# Designing a minibinder against a VRR-NUC domain-containing protein

The target was a VRR-NUC domain-containing protein, and the sequence used may represent just one domain of it. The binding site covered part of a beta sheet, the adjoining loops and one side of a helix.

Target sequence: MLEASIEAIVIKFAEDRGWFYRKVAWLGRRAAPDRIFAKGGRVVFVEFKRPGEEPRALQRREIARMRAAGIEVHVIDDVEAGMRLFA

Starting 90-residue minibinder: MKSFLLKFDNPNIRVTKGRSEETGAPSVLLRLFTLDGEELPGGVNMSAKDMLEMVDKAPKAKVAGGNTEAELRAWIREIDEESEAYKAAQ

Backbone model:
């Protein structure tokens, strides 16, 4: 399954459940997670990947920095994991 | 100059007026802050319309600093109007 298919399915699933979604570009950061979701008081960043694909080293560094700051960040490479996140 | 602080579970988000890098039109800049008040470097640019949708979907994010949600929405709508006027003038 292509990354675009995984992300399209998960995004629709989240939006059907009332989540705000936007693809973003960070000012001054090139490898930070590029999807933001929000619902209620919760803000979640997601990096979508092809099945079995891991973040690159620079992406892992950005994710770790965000997580160390307490920001909720997920790497999603399959539909079921995405659905569990936004259930 | 003018900004609003939205208190989420984490991060807190300070919204200010920004500019689209693609069009130059007025927009909203989201700056992310930890609960301890440290700013995460960078920032996220959104259209005013997208920011209104985000506020709609997260209606219980508390607006801090003595400001109200109504003031925030009015400010975002003003930016949207400025953005539309800017684009119409191009």
């Amino acid at each position: 399954m292509l990354e675009a298919s995984i992300e399209a399915i998960v995004i629709k699933f989240a939006e059907d459940r009332g989540w705000f979604y936007r693809k973003v570009a960070w000012l001054g950061r090139r490898a930070a997670p590029d999807r933001i979701f929000a619902k209620g008081g919760r803000v979640v960043f997601v990096e979508f990947k092809r099945p079995g694909e891991e973040p690159r080293a620079l992406q892992r560094r950005e994710i770790a920095r965000m997580r160390a700051a307490g920001i909720e960040v997920h790497v999603i490479d399959d539909v079921e994991a995405g659905m569990r996140l936004f259930a | 100059m003018k900004s609003f602080l939205l208190k989420f579970d984490n991060p807190n988000i300070r919204v200010t007026k920004g500019r689209s890098e693609e069009t130059g039109a007025p927009s909203v800049l989201l700056r992310l802050f930890t609960l301890d008040g440290e700013e995460l470097p960078g920032g996220v640019n959104m259209s005013a319309k997208d920011m209104l949708e985000m506020v709609d979907k997260a209606p219980k994010a508390k607006v801090a600093g003595g400001n109200t949600e109504a003031e925030l929405r009015a400010w975002i709508r003003e930016i949207d109007e400025e953005s539309e006027a800017y684009k119409a003038a191009q």

All structures and effects on binding described here came from a prediction model, and none from a laboratory experiment. Each round applied one or two substitutions to the best design so far, the incumbent, and was judged against it.

## The strand edge around target Leu27

Round 1 changed binder glutamate 21 to leucine and glycine 43 to alanine, and the modelled interface improved. In its loop, Glu21 had only grazed target Leu27, whereas leucine packed against it, a natural pairing of nonpolar side chains. Position 43, in the binder's fourth strand, kept its backbone hydrogen bond to Leu27. Binder Leu40 also shifted from target Trp26 and Arg65 to Ala69 and Ile71. Better packing or a less flexible strand could explain the gain, but neither substitution was tested alone. Both were carried forward.

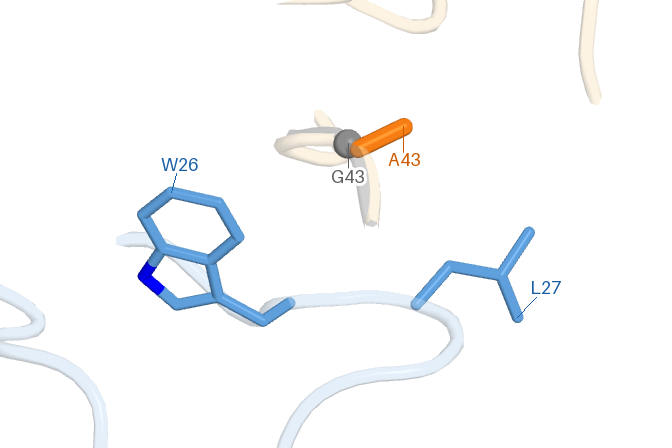
Binder glycine 43 to alanine beside target Trp26 and Leu27, with old side chains in gray, new ones in orange and target residues in blue. Throughout, dashed lines are the polar contacts of just the one model drawn; some don't hold up in repeat predictions, and the text doesn't count them.

In round 2, binder asparagine 45 to leucine left predicted binding about the same. This fourth-strand position made a backbone hydrogen bond to target Ala25 with either residue, and leucine added packing against Leu27. With binder Leu21 already there, further cover may have been worth little. The incumbent kept Asn45.

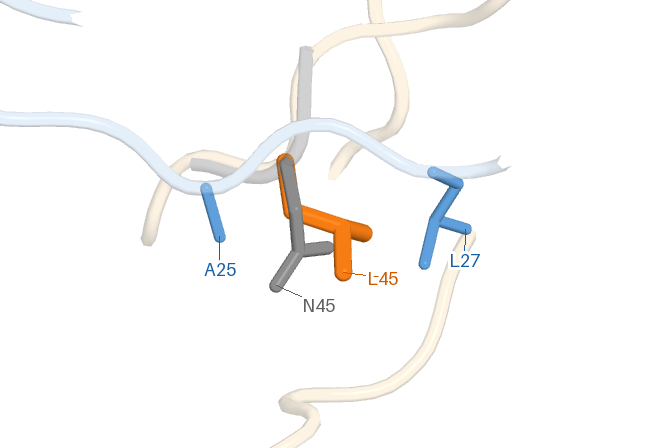
Binder asparagine 45 to leucine, with target Ala25 and Leu27.

Round 3, binder glutamate 22 to lysine, was computed to be neutral and was not kept. Neither side chain made a lasting contact with the target from this loop, which probably explains why reversing the charge mattered so little.

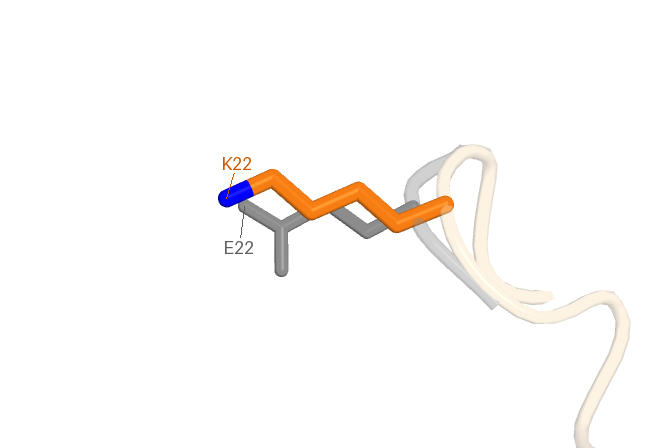
Binder glutamate 22 to lysine, with no target residue near enough to be drawn.

## The Phe20 face and the patch around Phe45 on the target

Round 4 combined binder aspartate 50 to glutamate with proline 59 to isoleucine, and the modelled interface deteriorated sharply. Asp50, in the first helix, had packed against target Phe20 and Arg22 and formed a salt bridge with the arginine. The longer glutamate preserved the Arg22 interactions but lost Phe20. Loop position 59 only brushed target Gly40 before and after, although removing a proline could have loosened the backbone. Either substitution might have been responsible, and both were discarded.

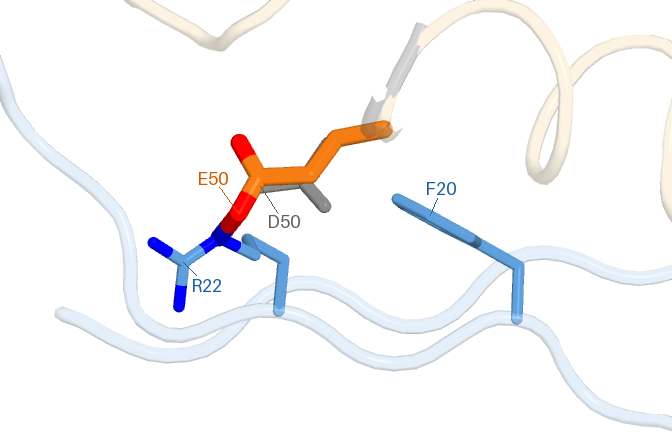
Binder aspartate 50 to glutamate, with target Phe20 and Arg22.

For round 5, binder proline 11 to alanine and serine 27 to alanine together made little difference to predicted binding. Pro11, in the second strand, had rested on target Val43 and Ile71, while alanine scarcely reached Ile71. Binder position 27, in the third strand, had no steady partner in either form. New packing of binder Phe8 on target Arg42 and binder Val44 on target Phe45 may have offset the loss. The incumbent stood.

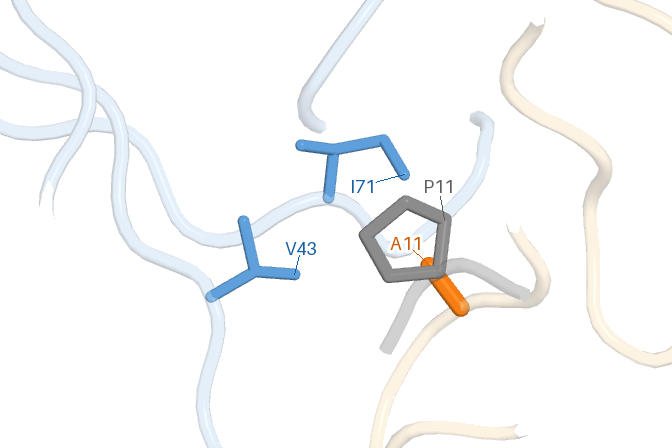
Binder proline 11 to alanine, with target Val43 and Ile71.

Binder leucine 32 to tyrosine and glutamate 53 to lysine, in round 6, were computed to be strongly unfavorable. From the third strand, Leu32 had packed on target Trp26 and Phe45, and tyrosine kept both while reaching Ile71. Helix position 53 stayed against target Phe20. Elsewhere, binder Val44 gained target Phe45 and binder Met54 gained target Ile36, while binder Pro11 lost target Val43.

These contacts did not account for so large a drop. A hydroxyl in a nonpolar patch could have been costly, as could a positive charge on the helix facing target Arg22. The pair was dropped.

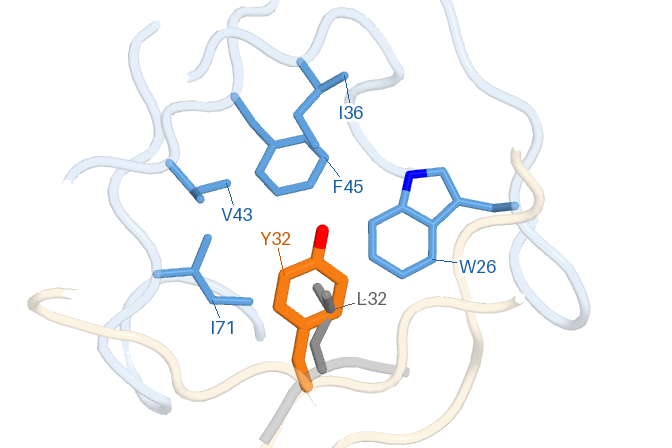
Binder leucine 32 to tyrosine, with target Trp26, Ile36, Val43, Phe45 and Ile71.

Round 7 tried binder alanine 43 to methionine with glutamate 53 to aspartate, and the modelled interface was essentially unchanged. Methionine retained the backbone hydrogen bond to target Leu27 and added side-chain packing there. Aspartate kept both the negative charge and the contact with target Phe20. As in round 2, extra contact with Leu27 came without an evident benefit, and neither substitution was retained.

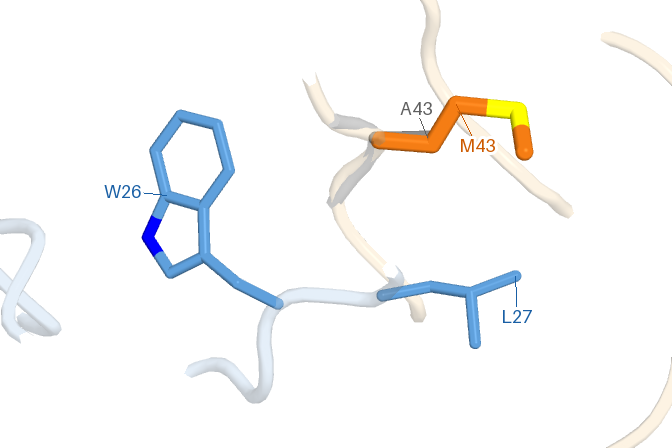
Binder alanine 43 to methionine, with target Trp26 and Leu27.

## The target loops at Gly40 and Arg29

In round 8, binder alanine 58 to serine was predicted to strengthen binding. Alanine, in the loop after the first helix, had lightly touched target Lys39 and Gly40, and serine did likewise while also skimming Ala38. The clearer changes were next door: binder Pro59 now packed on Gly40, and binder Lys60 formed a backbone hydrogen bond with it.

A glycine leaves its backbone accessible, so the small, polar serine may have helped by settling the binder loop against that exposed turn. Ser58 joined the incumbent.

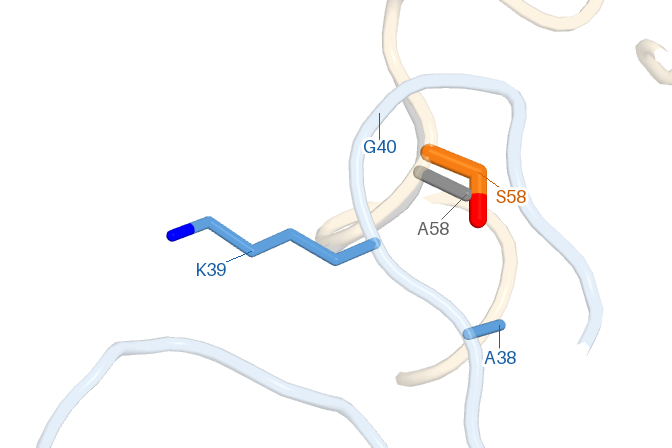
Binder alanine 58 to serine, with target Ala38, Lys39 and Gly40.

Round 9 changed binder glycine 42 to phenylalanine and lysine 57 to tryptophan, and was predicted to weaken binding greatly. Loop residue Gly42 had lain loosely along target Trp26 through Arg29, whereas phenylalanine packed on Trp26, Arg29 and Met66. At helix position 57, tryptophan kept target Phe20 and reached Gly18, but the backbone hydrogen bond to Gly40 disappeared.

Binder Pro41 also lost its hydrogen bond to target Arg29, binder Leu40 left target Ala69, and binder Asp50 left Phe20. One or both rings probably displaced interactions that had fitted well. Neither was kept.

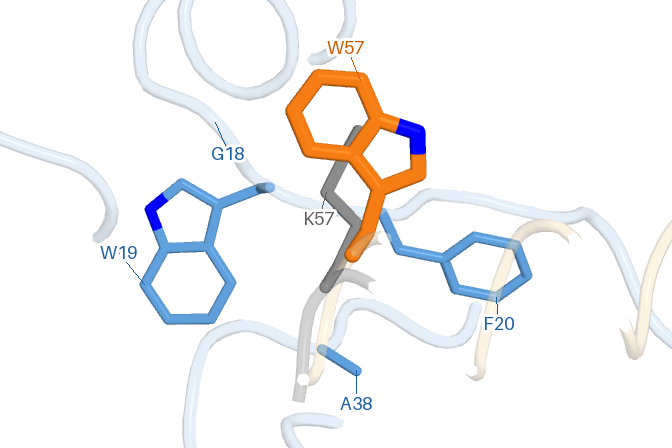
Binder lysine 57 to tryptophan, with target Gly18, Trp19, Phe20 and Ala38.

## Between target Trp26 and the helix

Round 10 paired binder proline 11 to alanine with leucine 32 to phenylalanine, and was computed to be roughly neutral. Ala11 gave up the proline's contacts with target Val43 and Ile71. Phe32 held on to target Trp26 and Phe45 and extended to Ile71, while binder Leu40 traded Ile71 for target Trp26 and Arg29. The patch apparently had room for a nonpolar ring, at least alongside the smaller residue at 11. The incumbent remained.

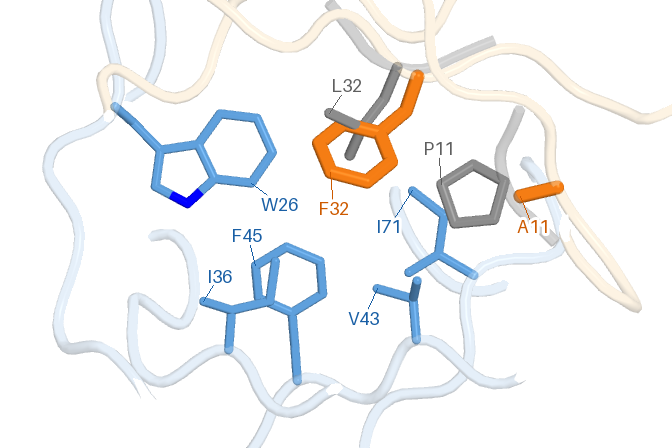
Binder leucine 32 to phenylalanine and proline 11 to alanine, with target Trp26, Ile36, Val43, Phe45 and Ile71.

With binder leucine 32 to alanine in round 11, the modelled interface deteriorated. Alanine no longer reached target Trp26 or Phe45, and binder Leu29 lost its packing on target Leu27. Because this substitution came alone, it gave the clearest evidence that position 32 contributed, most likely by covering the aromatic patch. Leu32 stayed.

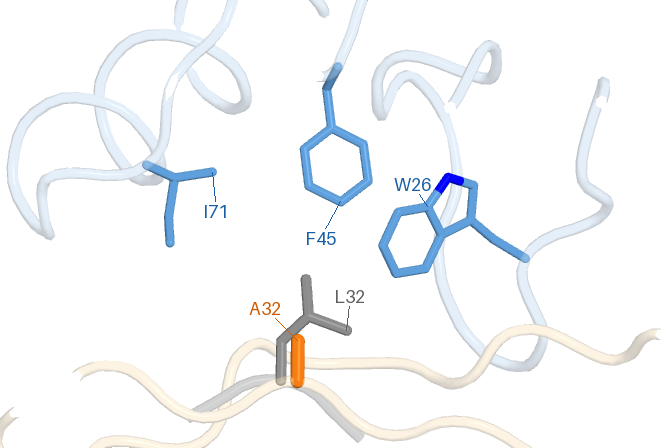
Binder leucine 32 to alanine, with target Trp26, Phe45 and Ile71.

Round 12, binder leucine 40 to aspartate, left predicted binding about level. This loop position exchanged packing on target Ala69 and Ile71 for salt bridges with target Arg29 and Arg65. Binder Leu32 picked up Ile71, and binder Leu35 packed on Ala69 and formed a backbone hydrogen bond with it, while binder Pro41 lost its bond to Arg29. With both nonpolar and positive partners nearby, the position seemed to allow either chemistry. The incumbent retained leucine.

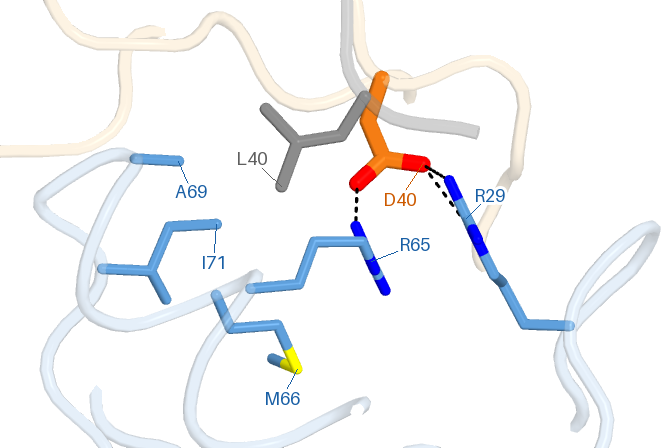
Binder leucine 40 to aspartate, with target Arg29, Arg65, Met66, Ala69 and Ile71.

In round 13, binder leucine 32 to proline and alanine 43 to tryptophan proved highly unfavorable in the computation. Proline kept target Trp26 but lost Phe45. Tryptophan preserved the backbone bond to target Leu27 and packed against it, and binder Pro41 again lost its bond to target Arg29. Proline lacks an amide hydrogen and fits poorly in most strands, making it a plausible cause, although the bulky tryptophan could also have contributed. Both were rejected.

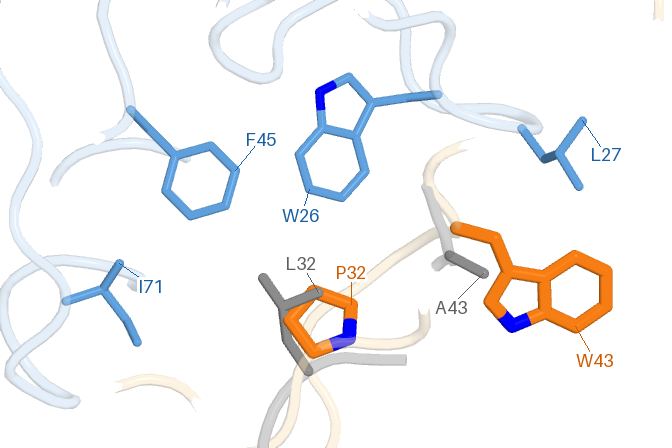
Binder alanine 43 to tryptophan and leucine 32 to proline, with target Trp26, Leu27, Phe45 and Ile71.

## The Gly40 turn and the face of the target sheet

Binder lysine 60 to arginine, in round 14, had no appreciable effect on the modelled interface. Arginine kept this loop position's packing and backbone hydrogen bond with target Gly40, and also touched Gly41. A bond between backbones can survive such a conservative exchange, which may explain the tie. Lys60 remained.

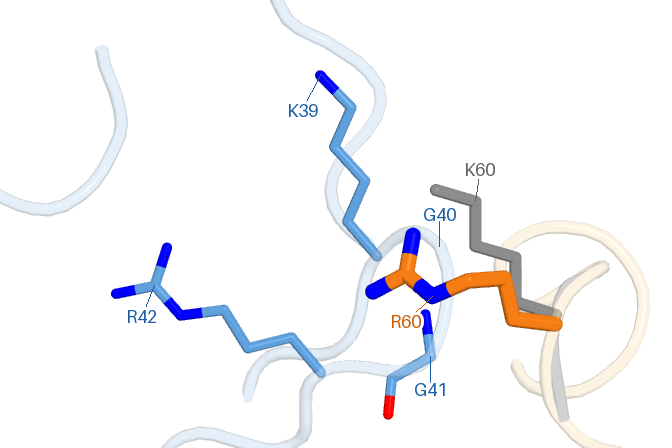
Binder lysine 60 to arginine, with target Lys39, Gly40, Gly41 and Arg42.

Round 15 changed binder methionine 46 to tryptophan, and predicted binding weakened severely. Met46, in the fourth strand, had packed on target Phe20, and tryptophan spread onto Arg22, Val24 and Ile36 as well. However, binder Asp50 lost Phe20, and farther away binder Leu29 lost target Leu27 and binder Thr34 lost target Ala69. Such scattered losses suggested that the rigid ring had wedged the partners out of position where flexible methionine had fitted. The substitution was discarded.

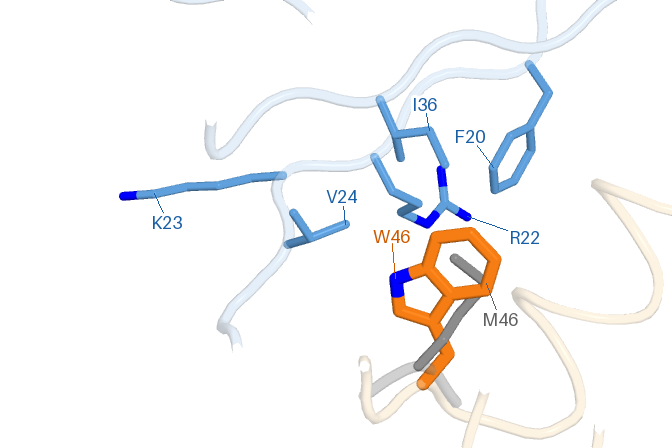
Binder methionine 46 to tryptophan, with target Phe20, Arg22, Lys23, Val24 and Ile36.

Round 16 introduced binder leucine 32 to histidine and serine 58 to histidine, and the modelled interface deteriorated drastically. The model could no longer place the binder reliably, so no new contacts could be read. Histidine might have been too polar for target Trp26 and Phe45, or too large for the spot where serine had skirted target Ala38, Lys39 and Gly40. The incumbent was unchanged.

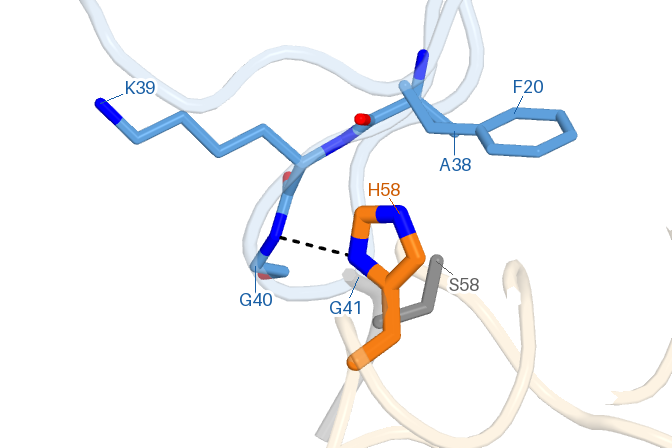
Binder serine 58 to histidine, with target Phe20, Ala38, Lys39, Gly40 and Gly41.

In round 17, binder leucine 32 to tyrosine with valine 44 to alanine was computed to be unfavorable. Tyrosine maintained packing on target Trp26 and Phe45. In the fourth strand, Val44 had touched target Val24 and Trp26, but alanine reached only Val24. Binder Asn10 and Pro11 gained target Ile71 and Phe45, respectively, while binder Leu40 lost target Ala69. Thinner cover of Trp26 or the tyrosine hydroxyl might have been to blame, since tyrosine was never tried alone. Neither substitution was adopted.

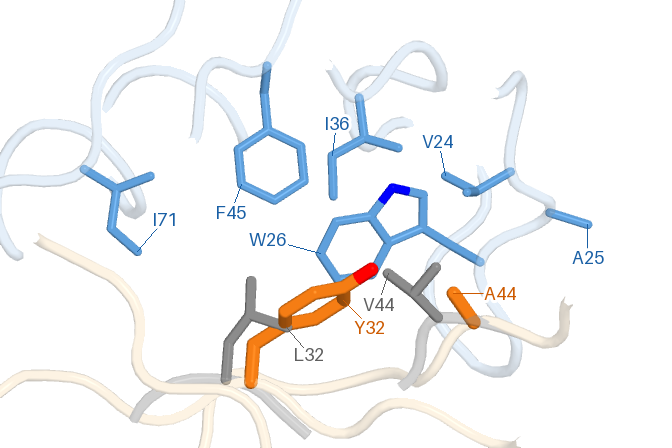
Binder leucine 32 to tyrosine and valine 44 to alanine, with target Val24, Ala25, Trp26, Ile36, Phe45 and Ile71.

## What the predictions favored at this site

The best design was the incumbent from round 8, carrying glutamate 21 to leucine, glycine 43 to alanine and alanine 58 to serine. Its interface was modelled with confidence, and its predicted binding was much better than that of the starting design.

Final sequence: MKSFLLKFDNPNIRVTKGRSLETGAPSVLLRLFTLDGEELPGAVNMSAKDMLEMVDKSPKAKVAGGNTEAELRAWIREIDEESEAYKAAQ

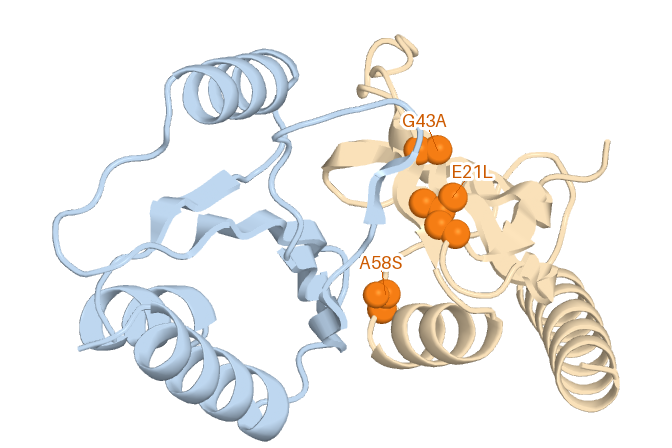
The final complex, with the target in pale blue, the binder in pale orange and side chains that differ from the start as orange spheres.

The predictions favored a binder that met the target's exposed backbone. Binder Ala43 and Asn45 paired with target Leu27 and Ala25, while binder Asp9, Lys57 and Lys60 bonded to the target's Gly40 and Gly41 turn, assisted, it seemed, by the small Ser58.

Around that framework, they favored moderately sized nonpolar side chains: binder Leu32 on target Trp26 and Phe45, Val44 on target Val24 and Trp26, Met46 on target Phe20, and Leu21 on target Leu27. Binder Asp50 supplied a negative charge for target Arg22, while position 40 accepted either leucine or aspartate.

The clearest things to avoid were alanine at binder position 32 and tryptophan at 46. Tyrosine, histidine or proline at 32, and large rings at 42, 43, 57 or 58, also warranted caution, although each appeared only in a pair of substitutions. Overall, the predictions favored side chains that fitted without disturbing their neighbors, and added contacts alone were a poor guide.